# Designing a minibinder for a Streptomycetaceae carrier domain-containing protein

Target, a carrier domain-containing protein from Streptomycetaceae: MTEDEIRAAVREVALEILELEPEELADEADLEDLGGDSIMRLELVSALQQRLGVRYTVDDEVRINSVKSAVEITQNVLAS

Starting binder: HRMSLARINSMLPKVVERLKELPRGDRERFIEDVIEYFKRPGGLSDEEAEAYRRLLYEAMAEIEQ

Modelled complex:
């Protein structure tokens, strides 16, 4: 998958779970500041694993706190 | 915007994985937080929530054996 395809998938999932309009979700924004809590982050991680066919470690999960970090972590997982 | 059974059920493997990772003293609170999340609009009824709660407590008991 390209970076743009990963970003689109991450953004789609995050927008649905956080119930945001596209313009409300800046890629660098901390998802907790946008209304995401720890259980909502768990849903995000679960959804990304299913849609992208990836498996995150615990260390990966704790580093996913924005669209930007989710894309970066996912690229690293898919490259390995 | 709405929670759904599909979303809830898709989370269950990750919820169980997290239960295994948590210290024993944190597990019951985590289960209750998850159940409350599942009860958001469109999600579980009170009756459905009770069934999922028992499922998660049974999973916790298996982990703690």
């Amino acid at each position: 998958m390209t970076e743009d395809e990963i970003r689109a998938a991450v953004r789609e999932v995050a927008l649905e779970i956080l119930e945001l309009e596209p313009e409300e979700l800046a890629d660098e924004a901390d998802l907790e500041d946008l209304g995401g809590d720890s259980i909502m982050r768990l849903e995000l991680v679960s959804a990304l694993q299913q849609r992208l066919g990836v498996r995150y470690t615990v260390d990966d999960e704790v580093r996913i706190n924005s669209v930007k970090s989710a894309v970066e972590i996912t690229q690293n997982v898919l490259a390995s | 915007h709405r929670m759904s059974l599909a979303r809830i059920n898709s989370m269950l493997p990750k919820v169980v994985e997290r239960l295994k990772e948590l210290p024993r003293g944190d597990r019951e609170r985590f289960i209750e937080d998850v159940i409350e999340y599942f009860k958001r609009p469109g999600g579980l009824s009170d009756e459905e929530a009770e069934a999922y709660r028992r499922l998660l407590y049974e999973a916790m008991a298996e982990i703690e054996q």

All structures here are computed, and every verdict on binding comes from those models rather than from measurement.

## The two ends of helix 1

Due to R7E, the predicted interaction is severely undermined. Arg7, early in the binder's first helix, forms a salt bridge with the target's Glu43, and the mutant has no reliable docking position. Reversing the charge probably turns that attraction into repulsion. The starting design remains the parent, the design on which the next mutant is built.

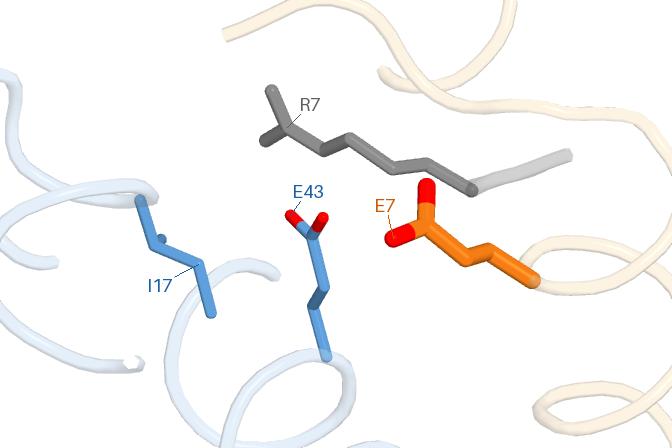
R7E near the target's Ile17 and Glu43, with the old side chain gray, the new one orange and target residues blue. The close-ups each come from a single predicted structure, whose polar contacts are dashed; the description keeps to bonds found in a majority of the models.

According to the prediction, E21A makes the binder better at holding the target. Glu21, further along helix 1, rests against the target's Val58, whereas alanine makes no lasting contact. The binder's Arg18 loses its salt bridge to the target's Glu61, but its His1 gains contacts with Ile17 and Glu43. Removing a negative charge near an acidic surface may help. This mutant becomes the parent.

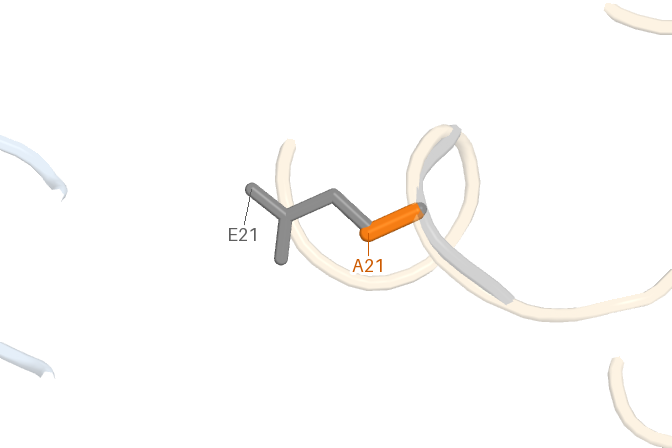
E21A, with the old binder laid onto the new pose and no target residue close enough to draw.

## The aromatic side chains and their neighbours

H1K+R18W+Y37S: a worse binder in the model, and one that docks differently. In the binder's N-terminal loop, His1 touches the target's Glu16, Ile17, Glu19 and Glu43, contacts that lysine does not keep. On helix 2, Tyr37 covers the target's Ile39, Met40 and Glu43 and hydrogen-bonds to Glu43; serine keeps only Ile39 and adds a hydrogen bond to Asp37. Trp18 reaches more of the target than arginine does, but apparently too little to compensate.

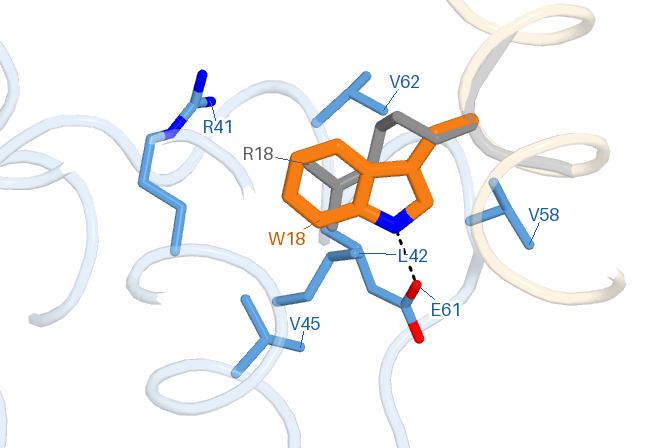
R18W amid the target's Arg41, Leu42, Val45, Val58, Glu61 and Val62, with the old binder laid onto the new pose.

With R7F+F30Y+Y37F, the computed interaction is badly undermined, and no dependable pose emerges. Phenylalanine can reproduce neither Arg7's salt bridge nor Tyr37's hydrogen bond, both made to the target's Glu43. Meanwhile Phe30, which lies on helix 2 against the target's Ile39, acquires a polar hydroxyl. Losing both partners of Glu43 is a plausible cause, though the edits cannot be separated.

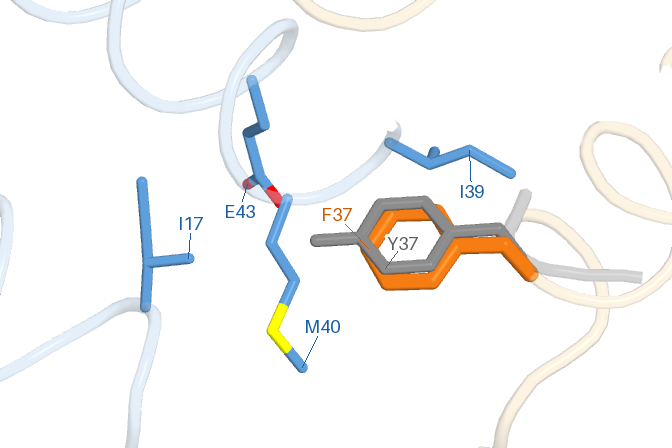
Y37F laid onto the parent's pose, near the target's Ile17, Ile39, Met40 and Glu43.

The prediction is that R7E+R18W+Y37R leaves the binder worse at holding the target. The pose shifts, Glu7 finds no stable partner, and Arg37 retains only the target's Ile39. Trp18 again spreads over the target's Arg41, Leu42, Glu61 and Val62, and hydrogen-bonds to Glu61. It may be what lets this mutant dock when R7E alone does not, but that is untested.

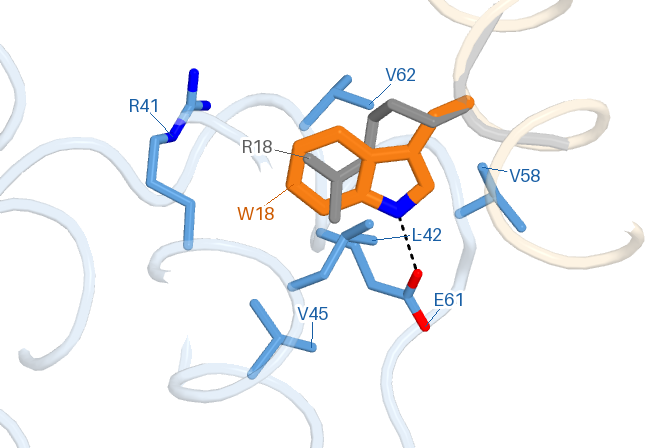
R18W beside the target's Arg41, Leu42, Val45, Val58, Glu61 and Val62, with the old binder superimposed on the new pose.

## The rim and the N-terminal loop

D33E: essentially no change in predicted binding. On the binder's helix 2, aspartate and glutamate alike just graze the target's Ile39. The edit preserves the charge, and the extra methylene finds nothing new to touch. The parent stays.

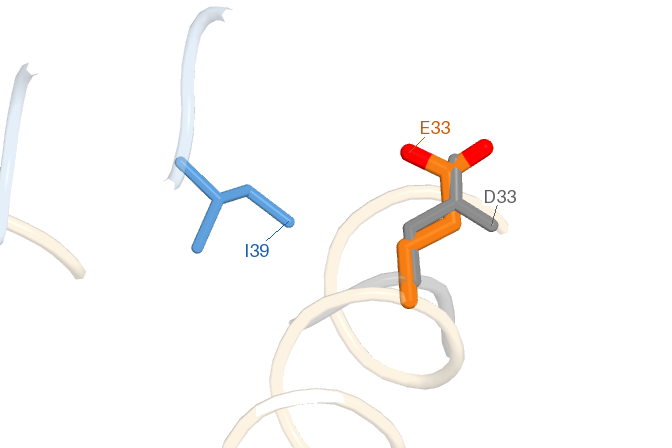
D33E next to the target's Ile39.

Under H1S+A6E+D26E, the modelled interaction is largely undisturbed. Ser1 gives up histidine's packing but hydrogen-bonds to the backbone of the target's Glu16 and keeps the backbone bond to Glu19, which may be a fair exchange. Binder positions 6 and 26, on helices 1 and 2, stay clear of the target before and after. These edits are not kept.

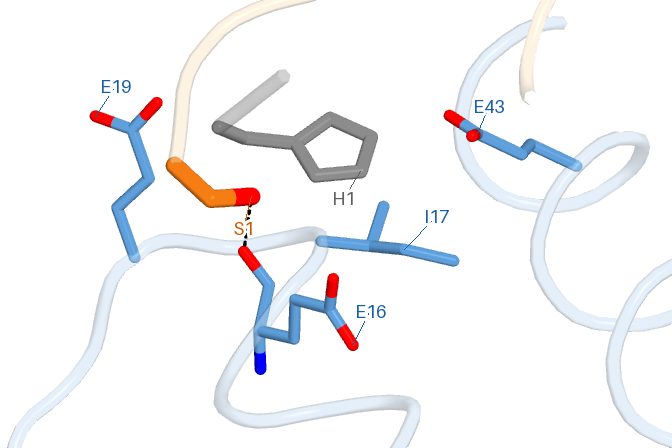
H1S among the target's Glu16, Ile17, Glu19 and Glu43.

## The surface around the target's Ile39 and Leu42

According to the prediction, R18L+V34Y makes the binder far worse at holding the target, with no trustworthy pose. In the parent, Arg18 leans on the target's Leu42, and Val34 on helix 2 meets Ile39. Tyrosine may be too bulky for valine's place, and leucine removes a positive charge near the target's Glu61. Either could be responsible.

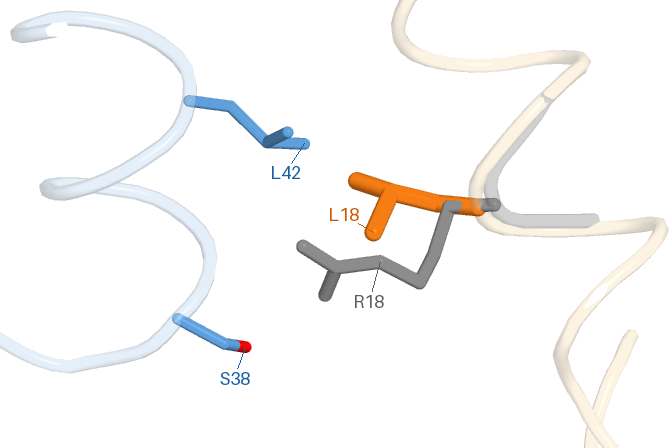
R18L laid onto the parent's pose, near the target's Ser38 and Leu42.

K14V+P41K: a better binder by prediction, and the new parent. Lys14, midway along helix 1, has a salt bridge to the target's Glu61 and a hydrogen bond to Gln49. Valine surrenders both and nestles against Leu42, Val45 and Ser46, a mostly nonpolar patch that plausibly suits it. Binder position 41, on helix 2, has no regular contact either way, though it could act indirectly. The binder's Arg7 also gains a salt bridge to the target's Glu16, its Met3 meets Glu43, and its Ala21 reaches Val58.

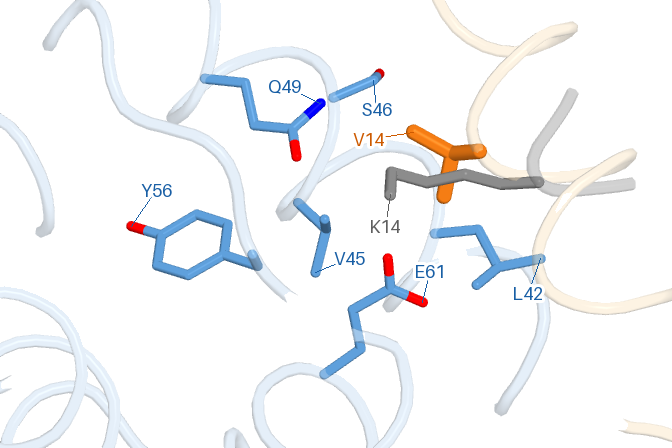
K14V surrounded by the target's Leu42, Val45, Ser46, Gln49, Tyr56 and Glu61.

## The polar contacts of helix 1 and the face of helix 2

Due to R7N+K41F, the predicted interaction is greatly undermined, and the binder docks differently. Arg7 bridges the target's Glu16 and Glu43 in the parent, but short, neutral asparagine holds neither. Position 41 lacks a stable contact with either side chain, so the lost arginine is the likelier explanation.

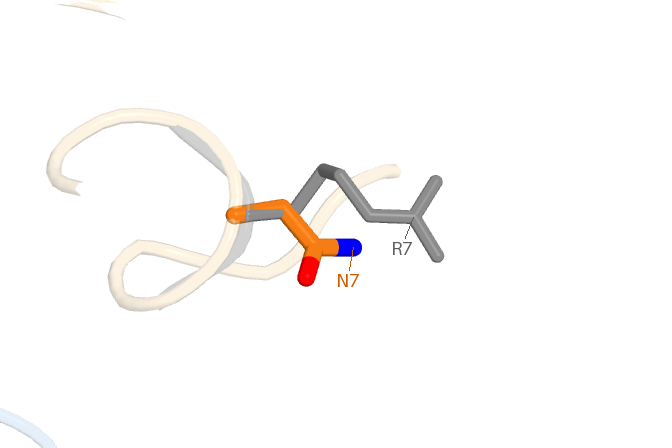
R7N, with the old binder laid onto the new pose and no target residue within drawing range.

In the model, S10N+L55A+M60L makes the binder no better or worse at holding the target. Ser10 on helix 1 only brushes the target's Ser46 and Gln50; Asn10 packs against Gln50 and makes a backbone hydrogen bond to Ser46. The other two edits lie on helix 3, out of contact. The added contacts bring no clear advantage, so the parent stands.

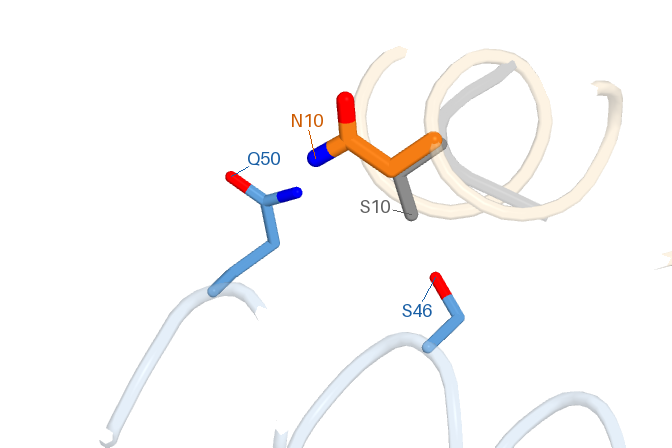
S10N beside the target's Ser46 and Gln50.

E17S+F30L: no real change in computed binding. Binder position 17, on helix 1, skims the target's Val58 as either residue. Leu30 touches the target's Ile39 and Leu42 more lightly than phenylalanine does, which suggests that the ring is dispensable. The mutant is set aside.

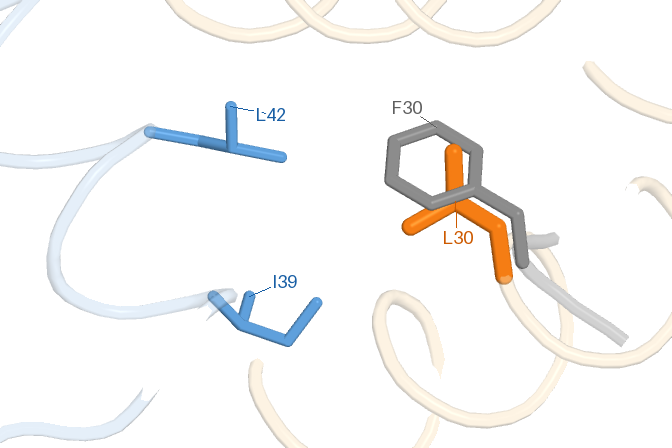
F30L near the target's Ile39 and Leu42.

With A21I+D33M+Y37A, the modelled interaction is heavily undermined. The binder adopts another pose, in which Ile21 moves from the target's Val58 to Arg55, and Met33 from Ile39 to Val58 and Val62. Ala37 keeps Ile39 but loses tyrosine's other packing and its hydrogen bond to Glu43. That loss may unseat helix 2, although the two new hydrophobic side chains could also draw it elsewhere.

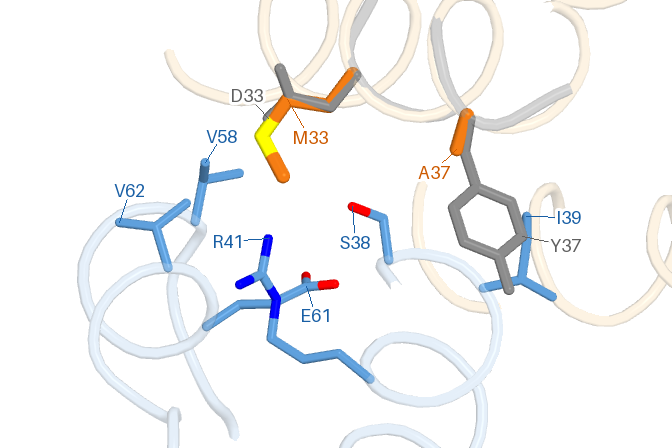
Y37A and D33M with the target's Ser38, Ile39, Arg41, Val58, Glu61 and Val62, the old binder laid onto the new pose.

According to the prediction, S10N+R18K+F30L makes the binder better at holding the target, and all three edits pass into the new parent. Asn10 rests on the target's Gln50, Lys18 preserves arginine's salt bridge with Glu61, and Leu30 lightly touches Ile39 and Leu42. The binder's Met11 gains the target's Ser46, while its Arg40 loses a salt bridge to Asp37. S10N and F30L each appeared in a neutral mutant, so R18K or the combination may matter; the contacts do not settle it.

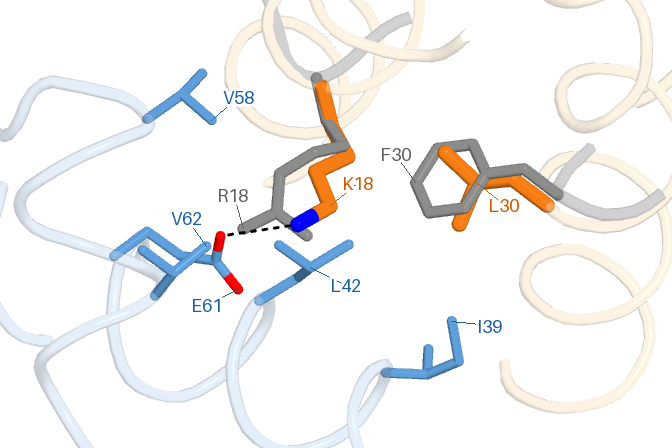
R18K and F30L with the target's Ile39, Leu42, Val58, Glu61 and Val62.

## The region around the target's Glu43

H1I+K41H: a much worse binder in the prediction. Ile1 keeps the backbone hydrogen bond to the target's Glu19 but loses histidine's packing and its hydrogen bond to Glu43. Lys41 skirts the target's Ile17 and Glu19 in this parent, whereas His41 grazes Met40. The mutant thus trades a polar side chain and a positive charge away from an acidic patch, and both may cost it.

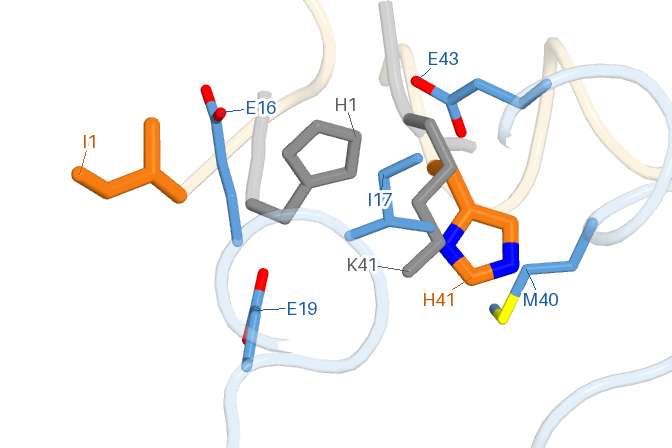
H1I and K41H near the target's Glu16, Ile17, Glu19, Met40 and Glu43.

Due to H1S+M3P+Y37R, the computed interaction is deeply undermined, leaving no credible pose. All three original residues touch the target's Glu43, and His1 and Tyr37 hydrogen-bond to it. Serine at position 1 was tolerated earlier, which points toward the loss of tyrosine or toward proline constraining the N-terminal loop.

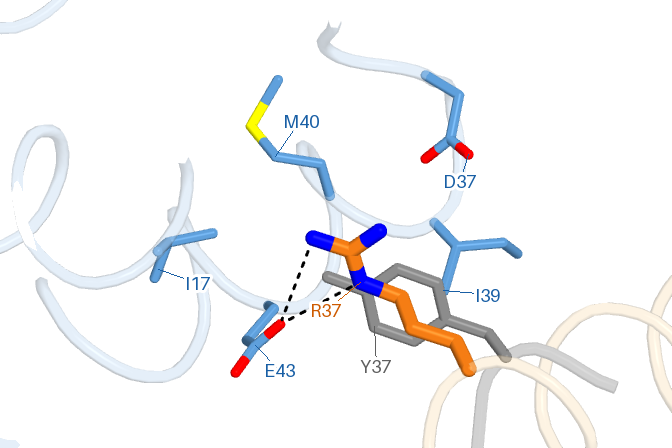
Y37R near the target's Ile17, Asp37, Ile39, Met40 and Glu43.

By the prediction, R40N makes the binder worse at holding the target. Arg40 on helix 2 has only a glancing contact with the target's Asp37, and asparagine has none. The binder's His1 also loses its packing on the target's Glu16, Ile17 and Glu19. Charge attracts even without close contact, so arginine may contribute more than its light touch suggests.

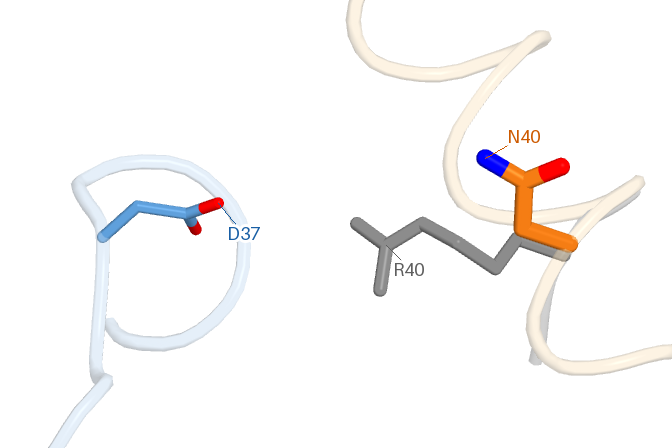
R40N beside the target's Asp37.

M11L: a far worse binder in the model. Met11 on helix 1 lies across the target's Leu42, Glu43 and Ser46, and leucine keeps only the first two. The binder's His1 loses contacts with the target's Glu16, Ile17 and Glu19, although Arg40 regains its salt bridge. Both side chains are hydrophobic, so the likely difference is shape: branched leucine may not fit where flexible methionine does.

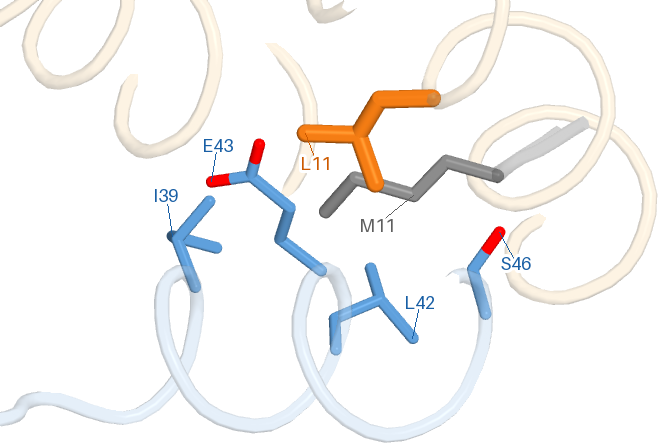
M11L against the target's Ile39, Leu42, Glu43 and Ser46.

## The whole interface

The best design carries S10N+K14V+R18K+E21A+F30L+P41K. It is predicted to bind far better than the starting design, with a confidently modelled interface.

Final binder: HRMSLARINNMLPVVVEKLKALPRGDRERLIEDVIEYFKRKGGLSDEEAEAYRRLLYEAMAEIEQ

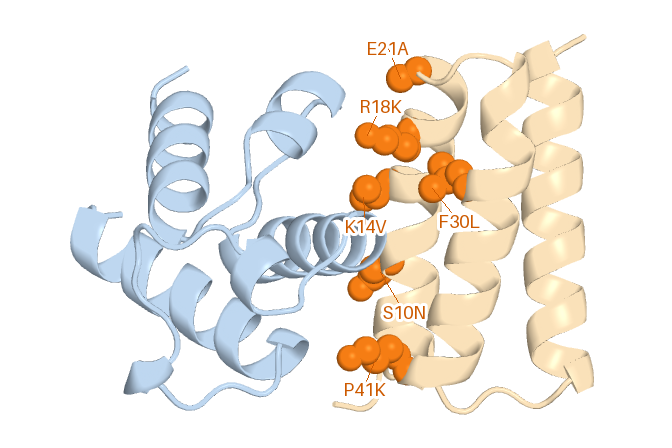
The final complex, with the target pale blue, the binder pale orange and side chains that differ from the start as orange spheres.

The predictions favor a binder that surrounds the target's Glu43. Arginine at binder position 7 pairs with it and with Glu16, while Tyr37 hydrogen-bonds to it and covers Ile39 and Met40. Every mutant replacing either residue does worse, although Tyr37 is never changed alone. His1 adds another hydrogen bond, but serine can stand in for it in one combination.

Next door, the target's Leu42, Val45 and Ser46 appear to suit nonpolar side chains of the right shape: methionine at binder position 11 and valine at 14. The binder's Val34 lies on the target's Ile39, and position 30 accepts leucine or phenylalanine. Toward the edges, the models favor alanine over glutamate at 21, lysine at 18 opposite the target's Glu61, and arginine at 40 near its Asp37.

The changes to avoid, on these predictions, are an acidic or neutral residue at 7, leucine at 11, removal of the positive charge at 40, and combinations that sacrifice Tyr37 or crowd position 34. Extra contacts elsewhere do not make up for stripping the target's Glu43 of its partners.